The starting design is a 126-residue nanobody against a eukaryotic dynein light chain.

Target sequence: MSLRKIIIKHLDMSQEMQKDALDIASQALDKFCIEKHIAAYIKKEFDKKYGPFWHCVVGRNFGSCVTHKANHFIYFYLSQIAILLFKAD

Starting nanobody: QVQLVESGGGLVQAGGSLRLSCAVSGRTSSIFSVGWFRQAPGKEREFVAGIILNIGYTYVADSAKGRFTISRDNAKNSVYLQMDSLKPEDTALYYCAADADRGVVDFAPAEGYDYWGQGTQVTVSS

Here is the predicted structure of the unmutated complex.
Amino acid sequence: MSLRKIIIKHLDMSQEMQKDALDIASQALDKFCIEKHIAAYIKKEFDKKYGPFWHCVVGRNFGSCVTHKANHFIYFYLSQIAILLFKAD
Amino acid sequence: QVQLVESGGGLVQAGGSLRLSCAVSGRTSSIFSVGWFRQAPGKEREFVAGIILNIGYTYVADSAKGRFTISRDNAKNSVYLQMDSLKPEDTALYYCAADADRGVVDFAPAEGYDYWGQGTQVTVSS
């Protein structure tokens, strides 16, 4: 799978975290094919690096409406996979 | 306008290393991503590596994974390609290219880049 195409739909996140979100999502897509496992990997890595409790949704086409903590939200596509990653509190 | 100038090319023995530099000047704040491409005589231009400047996210082509590293120095408006474990097959004219399109990055297609340098020659002897 080519991980060369990136579309950022919406973000409120530091540059360091944005890089980590893209890096960790790329790692997850290299390791897993099932969207639930991709989401779990990303959430766990962010909890480890930035503290709990992150939430992650992975799919091809979904709507979302969430409340998030300031500077703790990104919604992007990597390849054709949509990734929503945020911290509520 | 934006201008790109590559440097750091040269002759190196197989297994050696080179670091290429891409100096970006002009309206540098308009540039979102930079890619490195290469073209050997008689071959099509191919993508090597790319970087999103503001966040430092990188993508490296399969042919260069594990050997080449792309990086940036935003204070110097420069992008670097560190090339290690060089092979004769890496011999090519290396170009840097820049894309001003925000929010969408597709690293590999050359047509996605608005600005191009003149290239720097890398020659790897066996």

Residues are numbered sequentially along each chain, not by an antibody scheme. All structures and binding effects here are computed estimates that have yet to be checked by experiment.

The binder's CDR3 lies along the target's first strand, where binder Gly103, Val105 and Phe107 form backbone hydrogen bonds with target Ile8, Ile6 and Arg4. Binder Asp106 adds a salt bridge to Arg4. CDR2 spans this strand and a neighbouring helix, with Ile55 on the helix, Tyr59 on the strand and Tyr57 touching both.

## Tyr59Asp

Tyr59Asp in CDR2 greatly reduces predicted binding. The tyrosine rests against target Leu3 and Arg4, and with aspartate the binder cannot be placed reliably. A negative charge near the arginine apparently cannot replace the ring's broad packing surface.

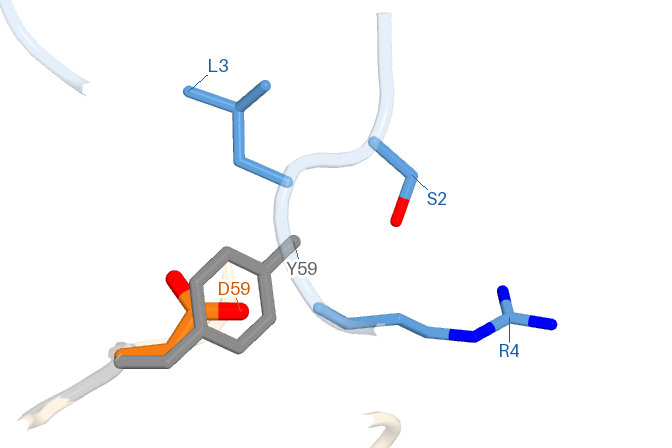
Tyr59Asp overlaid on the parent pose near target Ser2, Leu3 and Arg4, with the old side chain gray, the new one orange and target residues blue. Here and below, any dashes link polar atoms that lie close in one sampled model; the discussion ignores those that don't recur across predictions.

## Tyr59Lys

With Tyr59Lys, predicted binding is much weaker, and no dependable pose emerges. Lysine lacks the ring that covers target Leu3 and Arg4, and it may repel the arginine. Since both charges fare badly, lost packing is the likelier shared cause.

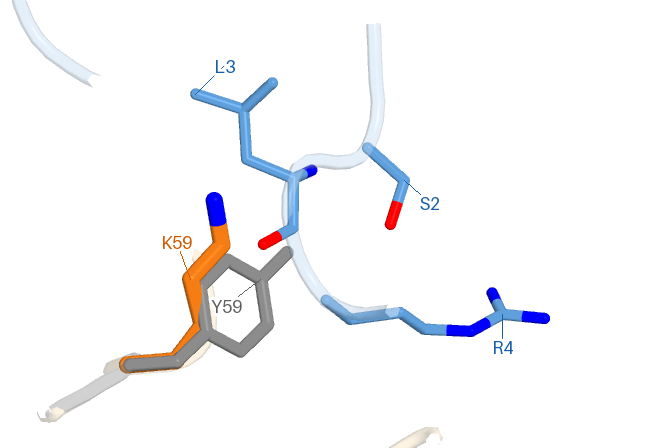
Tyr59Lys overlaid on the parent pose, beside target Ser2, Leu3 and Arg4.

## Asn54His

Asn54His in CDR2 leaves predicted binding essentially unchanged, so the parent sequence is kept. Either side chain only grazes target Gln15. The salt bridge from binder Asp106 to target Arg4 disappears, which suggests it contributes little.

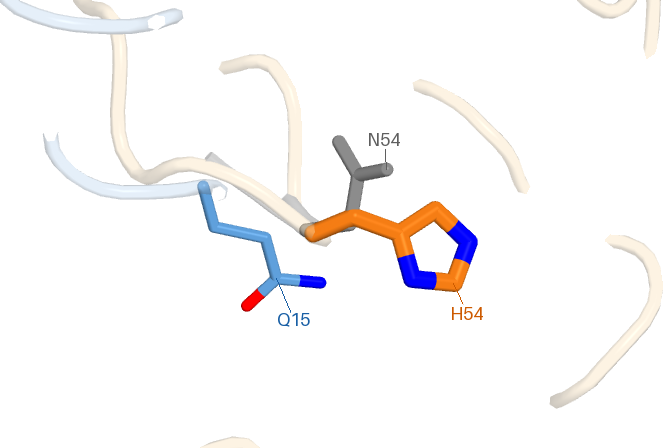
Asn54His next to target Gln15.

## Ile55Tyr

Ile55Tyr is predicted to destabilize the complex severely. Isoleucine nestles against Gln15, Gln18 and Lys19 on the target helix, whose side chains offer nonpolar stems beneath polar tips. The variant has no trustworthy pose, perhaps because tyrosine is too bulky for this spot.

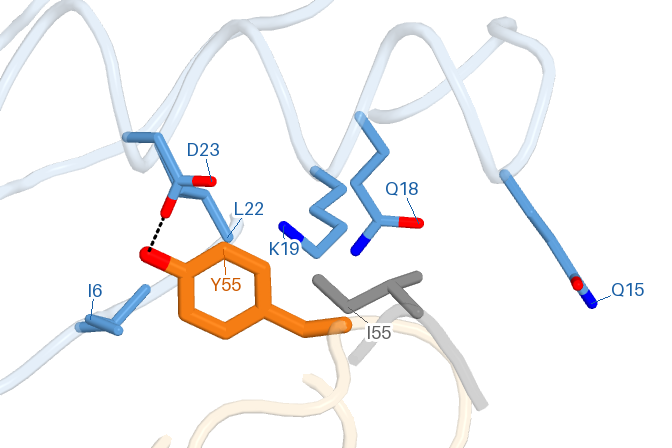
Ile55Tyr among target residues including Gln15, Gln18 and Lys19.

## Ala108Pro + Gly112Ala

The CDR3 pair Ala108Pro + Gly112Ala sharply reduces predicted binding. In the parent, Ala108 leans on target Arg4 and Gly112 makes no lasting contact; the variant's placement is uncertain. Both changes restrict the backbone and could distort the loop, but their effects cannot be separated.

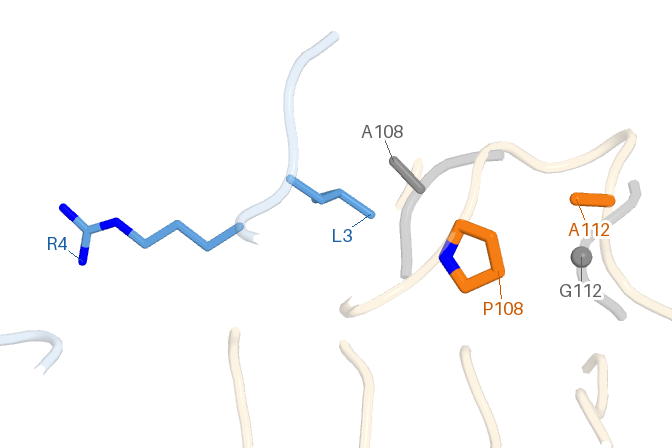
Ala108Pro + Gly112Ala with target Leu3 and Arg4.

## Asn54Gln + Ile55Leu

Predicted binding is far weaker with Asn54Gln + Ile55Leu. Both changes are conservative, yet the fit against target Gln15, Gln18 and Lys19 gives way to an unresolved pose. Position 54 tolerates histidine, so altered branching at 55 is a plausible cause, though it is not tested alone.

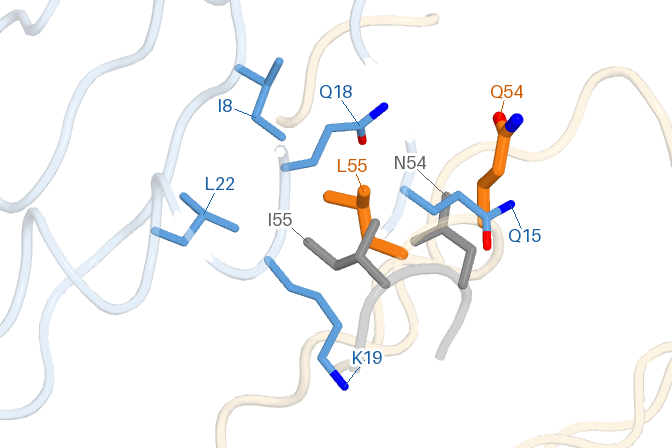
Asn54Gln + Ile55Leu near target Gln15, Gln18, Lys19 and Leu22.

## Tyr57Trp + Ala108Ile

Tyr57Trp + Ala108Ile is predicted to destabilize the complex greatly. Binder Tyr57 lies against target Ile6, Leu22 and Asp23 and hydrogen-bonds to Ser26, while binder Ala108 meets Arg4. Both replacements are larger, and crowding at either site could explain why no credible pose remains.

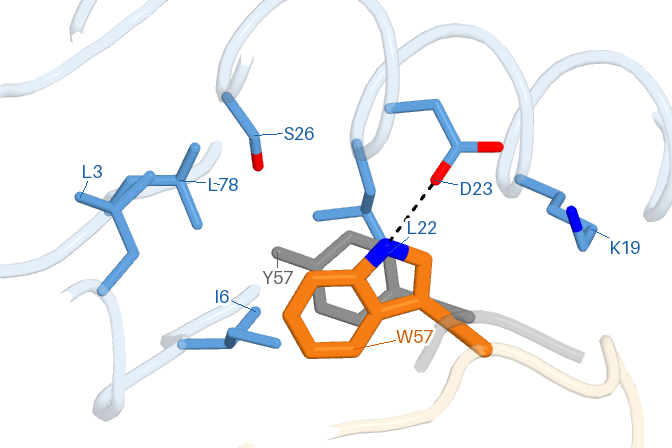
Tyr57Trp amid target residues including Ile6, Leu22, Asp23 and Ser26.

## Ile52Leu + Tyr59Asp

Combining Ile52Leu + Tyr59Asp makes predicted binding much weaker, with no reliable placement. Binder Ile52 only skims target Ile6. Tyr59Asp alone already has a similar effect, so lost packing on target Leu3 and Arg4 would be enough to explain the result.

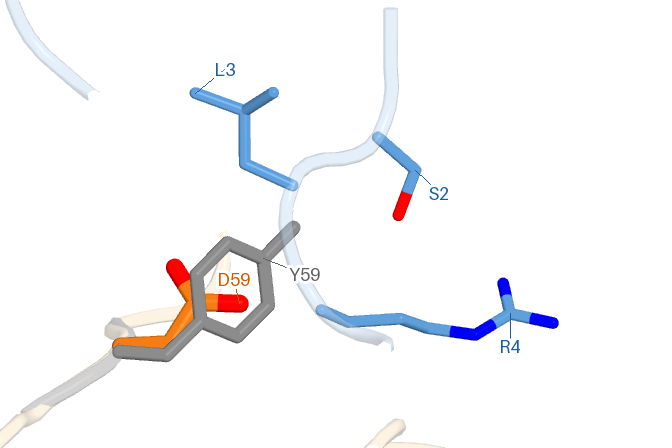
Tyr59Asp from this variant, overlaid on the parent pose near target Ser2, Leu3 and Arg4.

## Ile55Gly

Ile55Gly strongly reduces predicted binding. Glycine leaves no side chain to meet target Gln15, Gln18 and Lys19, and the pose becomes uncertain. Taken with the tyrosine result, this suggests that the site needs a closely matched size.

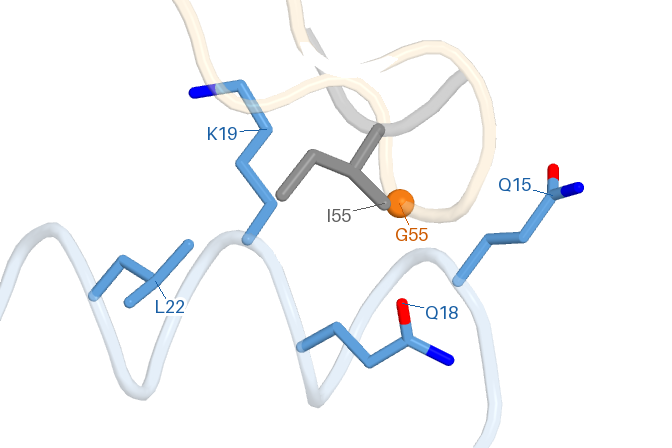
Ile55Gly facing target Gln15, Gln18, Lys19 and Leu22.

## Ala108Gly + Pro109Arg

Ala108Gly + Pro109Arg greatly improves predicted binding, and this variant becomes the parent sequence. Before, Ala108 rests on target Arg4 and Pro109 brushes it. Now Gly108 lightly touches target Leu3, and Arg109 has no steady partner. Binder Val105 gains packing against target Ile6, while the Asp106 salt bridge is lost.

Since the new residues hardly touch the target, the benefit may come from a freer backbone that lets CDR3 settle along the strand. Neither change can be credited alone.

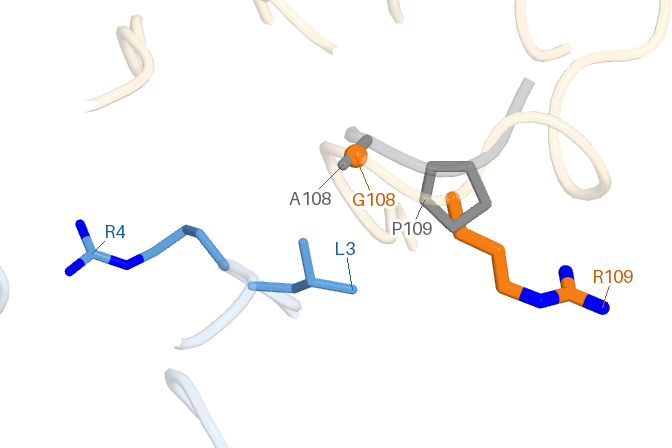
Ala108Gly + Pro109Arg beside target Leu3 and Arg4.

## Tyr57His + Val105Phe

With Tyr57His + Val105Phe, predicted binding is far weaker. In the new parent, Tyr57 hydrogen-bonds to target Arg4 and Ser26, and both Tyr57 and Val105 press against Ile6. The variant cannot be placed with confidence. Histidine may fall short of those polar partners, phenylalanine may crowd the strand, or both.

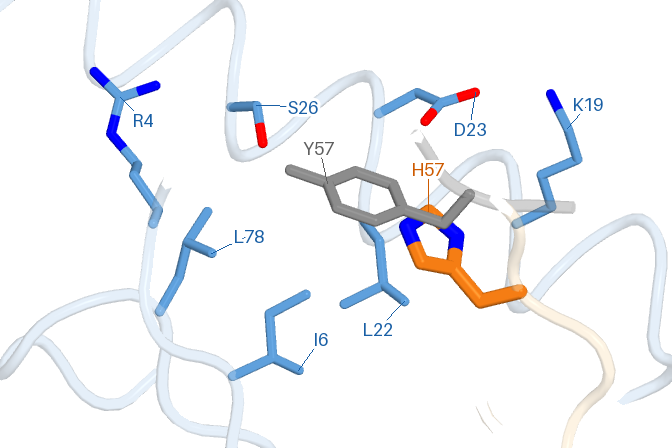
Tyr57His with target residues including Arg4, Ile6, Leu22, Asp23 and Ser26.

## Phe32Tyr

Phe32Tyr in CDR1 is predicted to stabilize the complex and joins the parent sequence. Phenylalanine has no consistent target contact, whereas tyrosine just reaches target Ile8. Elsewhere, binder Asp106 gains a hydrogen bond to target Ser2, and binder Phe107 and Gly108 gain backbone bonds to Leu3 and Met1. This longer pairing may explain the gain, though the contacts do not show how the added hydroxyl brings it about.

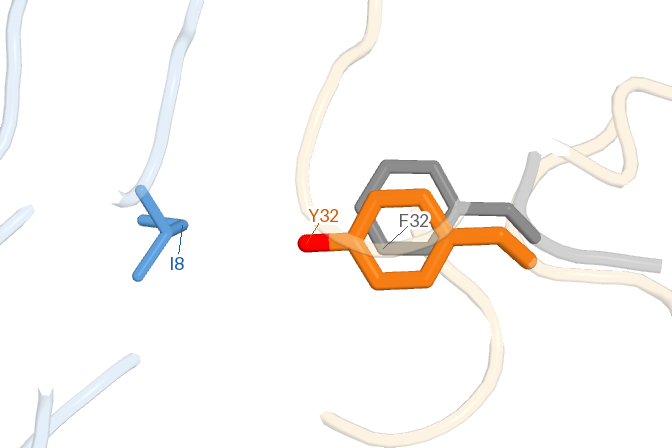
Phe32Tyr near target Ile8.

## Gly56Asn

Predicted binding is greatly reduced by Gly56Asn in CDR2. Both residues merely brush target Lys19, but CDR3 loses its Val105 packing and its backbone bonds to target Leu3 and Met1. The local contact does not explain this; glycine may permit a loop shape that seats the whole binder.

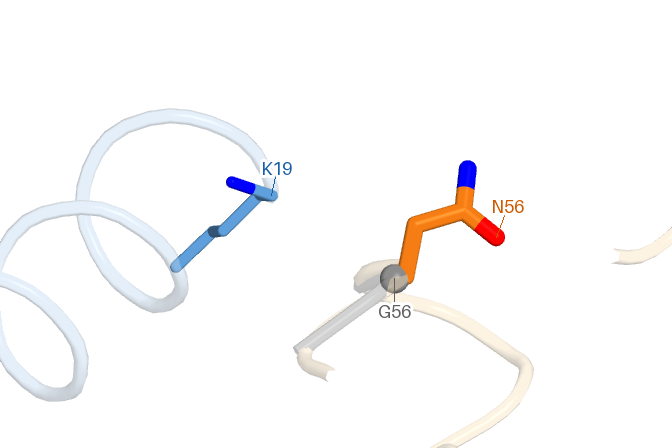
Gly56Asn beside target Lys19.

## Ile55Asn

Ile55Asn weakens predicted binding, though less than the earlier changes here do. Asparagine still meets target Gln15 and Gln18 and adds a hydrogen bond to Gln18, while binder Asn54 gains a backbone-mediated bond to Gln15. However, packing on target Lys19 and the backbone bonds to Leu3 and Met1 are lost. A similar size probably preserves part of the fit, but the new polar contacts do not appear to repay the losses.

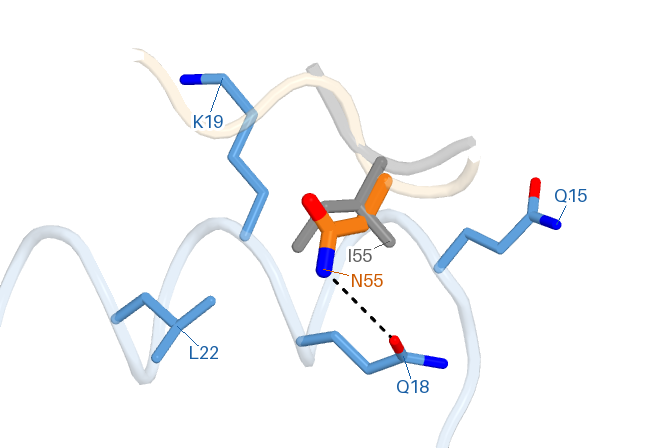
Ile55Asn against target Gln15, Gln18, Lys19 and Leu22.

## Tyr57Val + Tyr59Met

Tyr57Val + Tyr59Met is predicted to destabilize the complex heavily, leaving no well-defined pose. The variant gives up the ring on target Ile6, Leu22 and Asp23, the bond to Ser26, and the ring on Leu3 and Arg4. Hydrophobic character alone seems insufficient for this pair of positions.

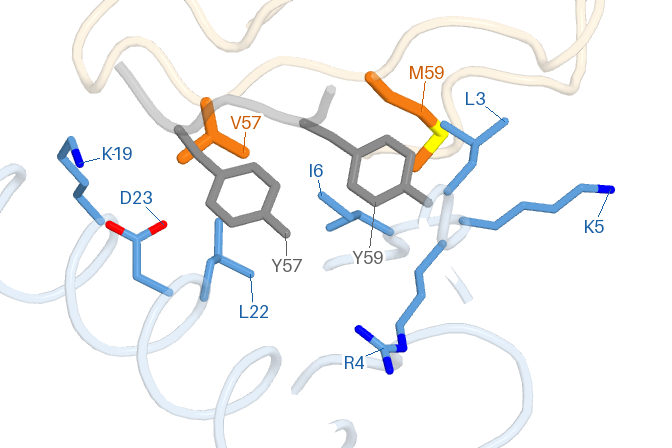
Tyr57Val + Tyr59Met with target residues including Leu3, Arg4, Ile6, Leu22 and Asp23.

## Tyr57Phe

Tyr57Phe makes predicted binding much weaker. The ring still sits against target Ile6, Leu22 and Asp23, but the hydrogen bond to Ser26 is gone, as are the CDR3 bonds to target Met1, Ser2 and Leu3. This change isolates the hydroxyl, which appears to help hold the wider interface in position.

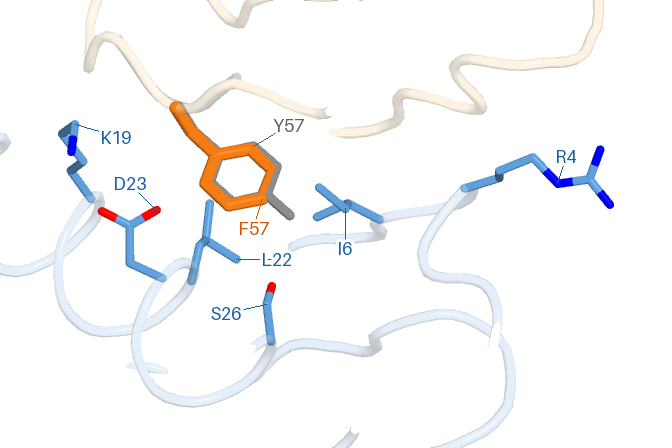
Tyr57Phe near target Ile6, Leu22, Asp23 and Ser26.

## Tyr32Phe + Phe107Leu

For Tyr32Phe + Phe107Leu, predicted binding is sharply reduced and the pose is unresolved. The first change undoes the favorable tyrosine near target Ile8. The second removes the ring from a residue that lies against target Arg4 and pairs with the backbone of Leu3 and Arg4. Leucine may support that arrangement less well, but its share of the loss is unknown.

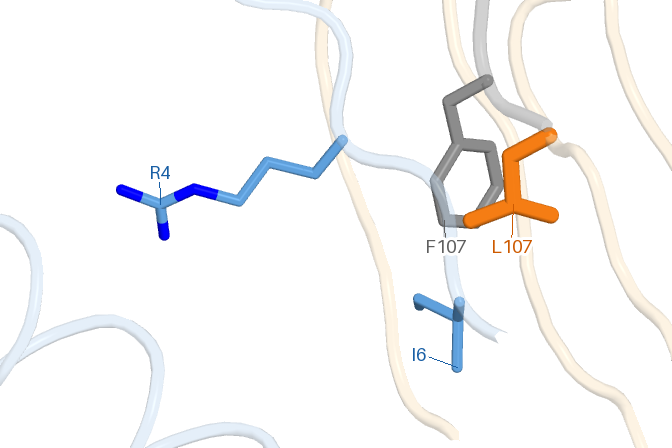
Phe107Leu beside target Arg4 and Ile6.

## Tyr59Asp on the current parent

Made on the updated parent sequence, Tyr59Asp again greatly reduces predicted binding. Aspartate hydrogen-bonds to the backbone of target Arg4, but the ring's packing is lost and the binder shifts. Binder Phe107 loses its backbone bonds to target Leu3 and Arg4, and Asp106 lets go of Ser2. Tyr59 therefore seems to help keep CDR3 aligned with the strand.

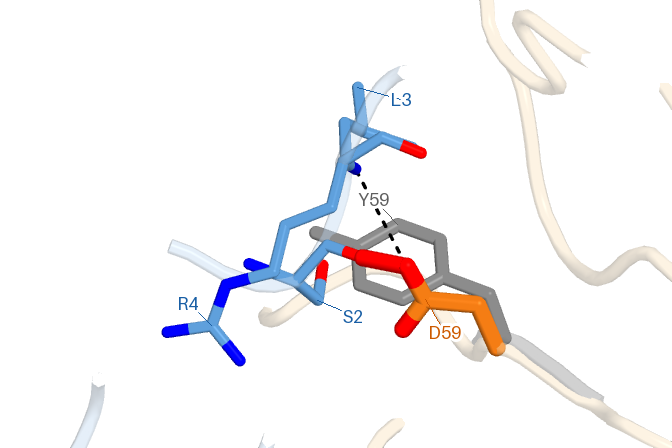
Tyr59Asp with target Ser2, Leu3 and Arg4.

## The resulting design and what the target favors

The best design carries Phe32Tyr + Ala108Gly + Pro109Arg. Its predicted binding is far stronger than that of the starting design, and its interface is modelled with confidence.

Final nanobody: QVQLVESGGGLVQAGGSLRLSCAVSGRTSSIYSVGWFRQAPGKEREFVAGIILNIGYTYVADSAKGRFTISRDNAKNSVYLQMDSLKPEDTALYYCAADADRGVVDFGRAEGYDYWGQGTQVTVSS

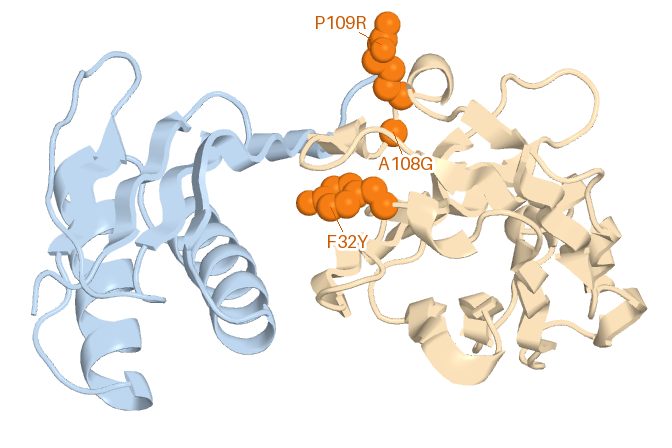
The whole final complex, with the target pale blue, the binder pale orange and the side chains that differ from the start as orange spheres.

The predictions favor a binder whose CDR3 backbone, from Gly103 to Gly108, pairs with the target from Ile8 out to Met1. Along this stretch, binder Val104, Val105 and Phe107 cover target Ile7, Ile6 and Arg4, Asp106 bonds to Ser2, and framework Phe47 rests on Leu3. Glycine at 108 together with arginine at 109, and tyrosine at 32, seem to help indirectly. A salt bridge to target Arg4 appears dispensable.

In CDR2, the predictions favor a medium-sized, branched nonpolar isoleucine at 55 against the helix, glycine at 56, a tyrosine at 57 whose hydroxyl reaches target Ser26, and a tyrosine ring at 59 over target Leu3 and Arg4. They argue against charge at 59, loss of the hydroxyl at 57, asparagine at 56, and a bulky, absent or polar side chain at 55. Rigid or large residues at 108 also look unfavorable, although they appear only alongside other changes.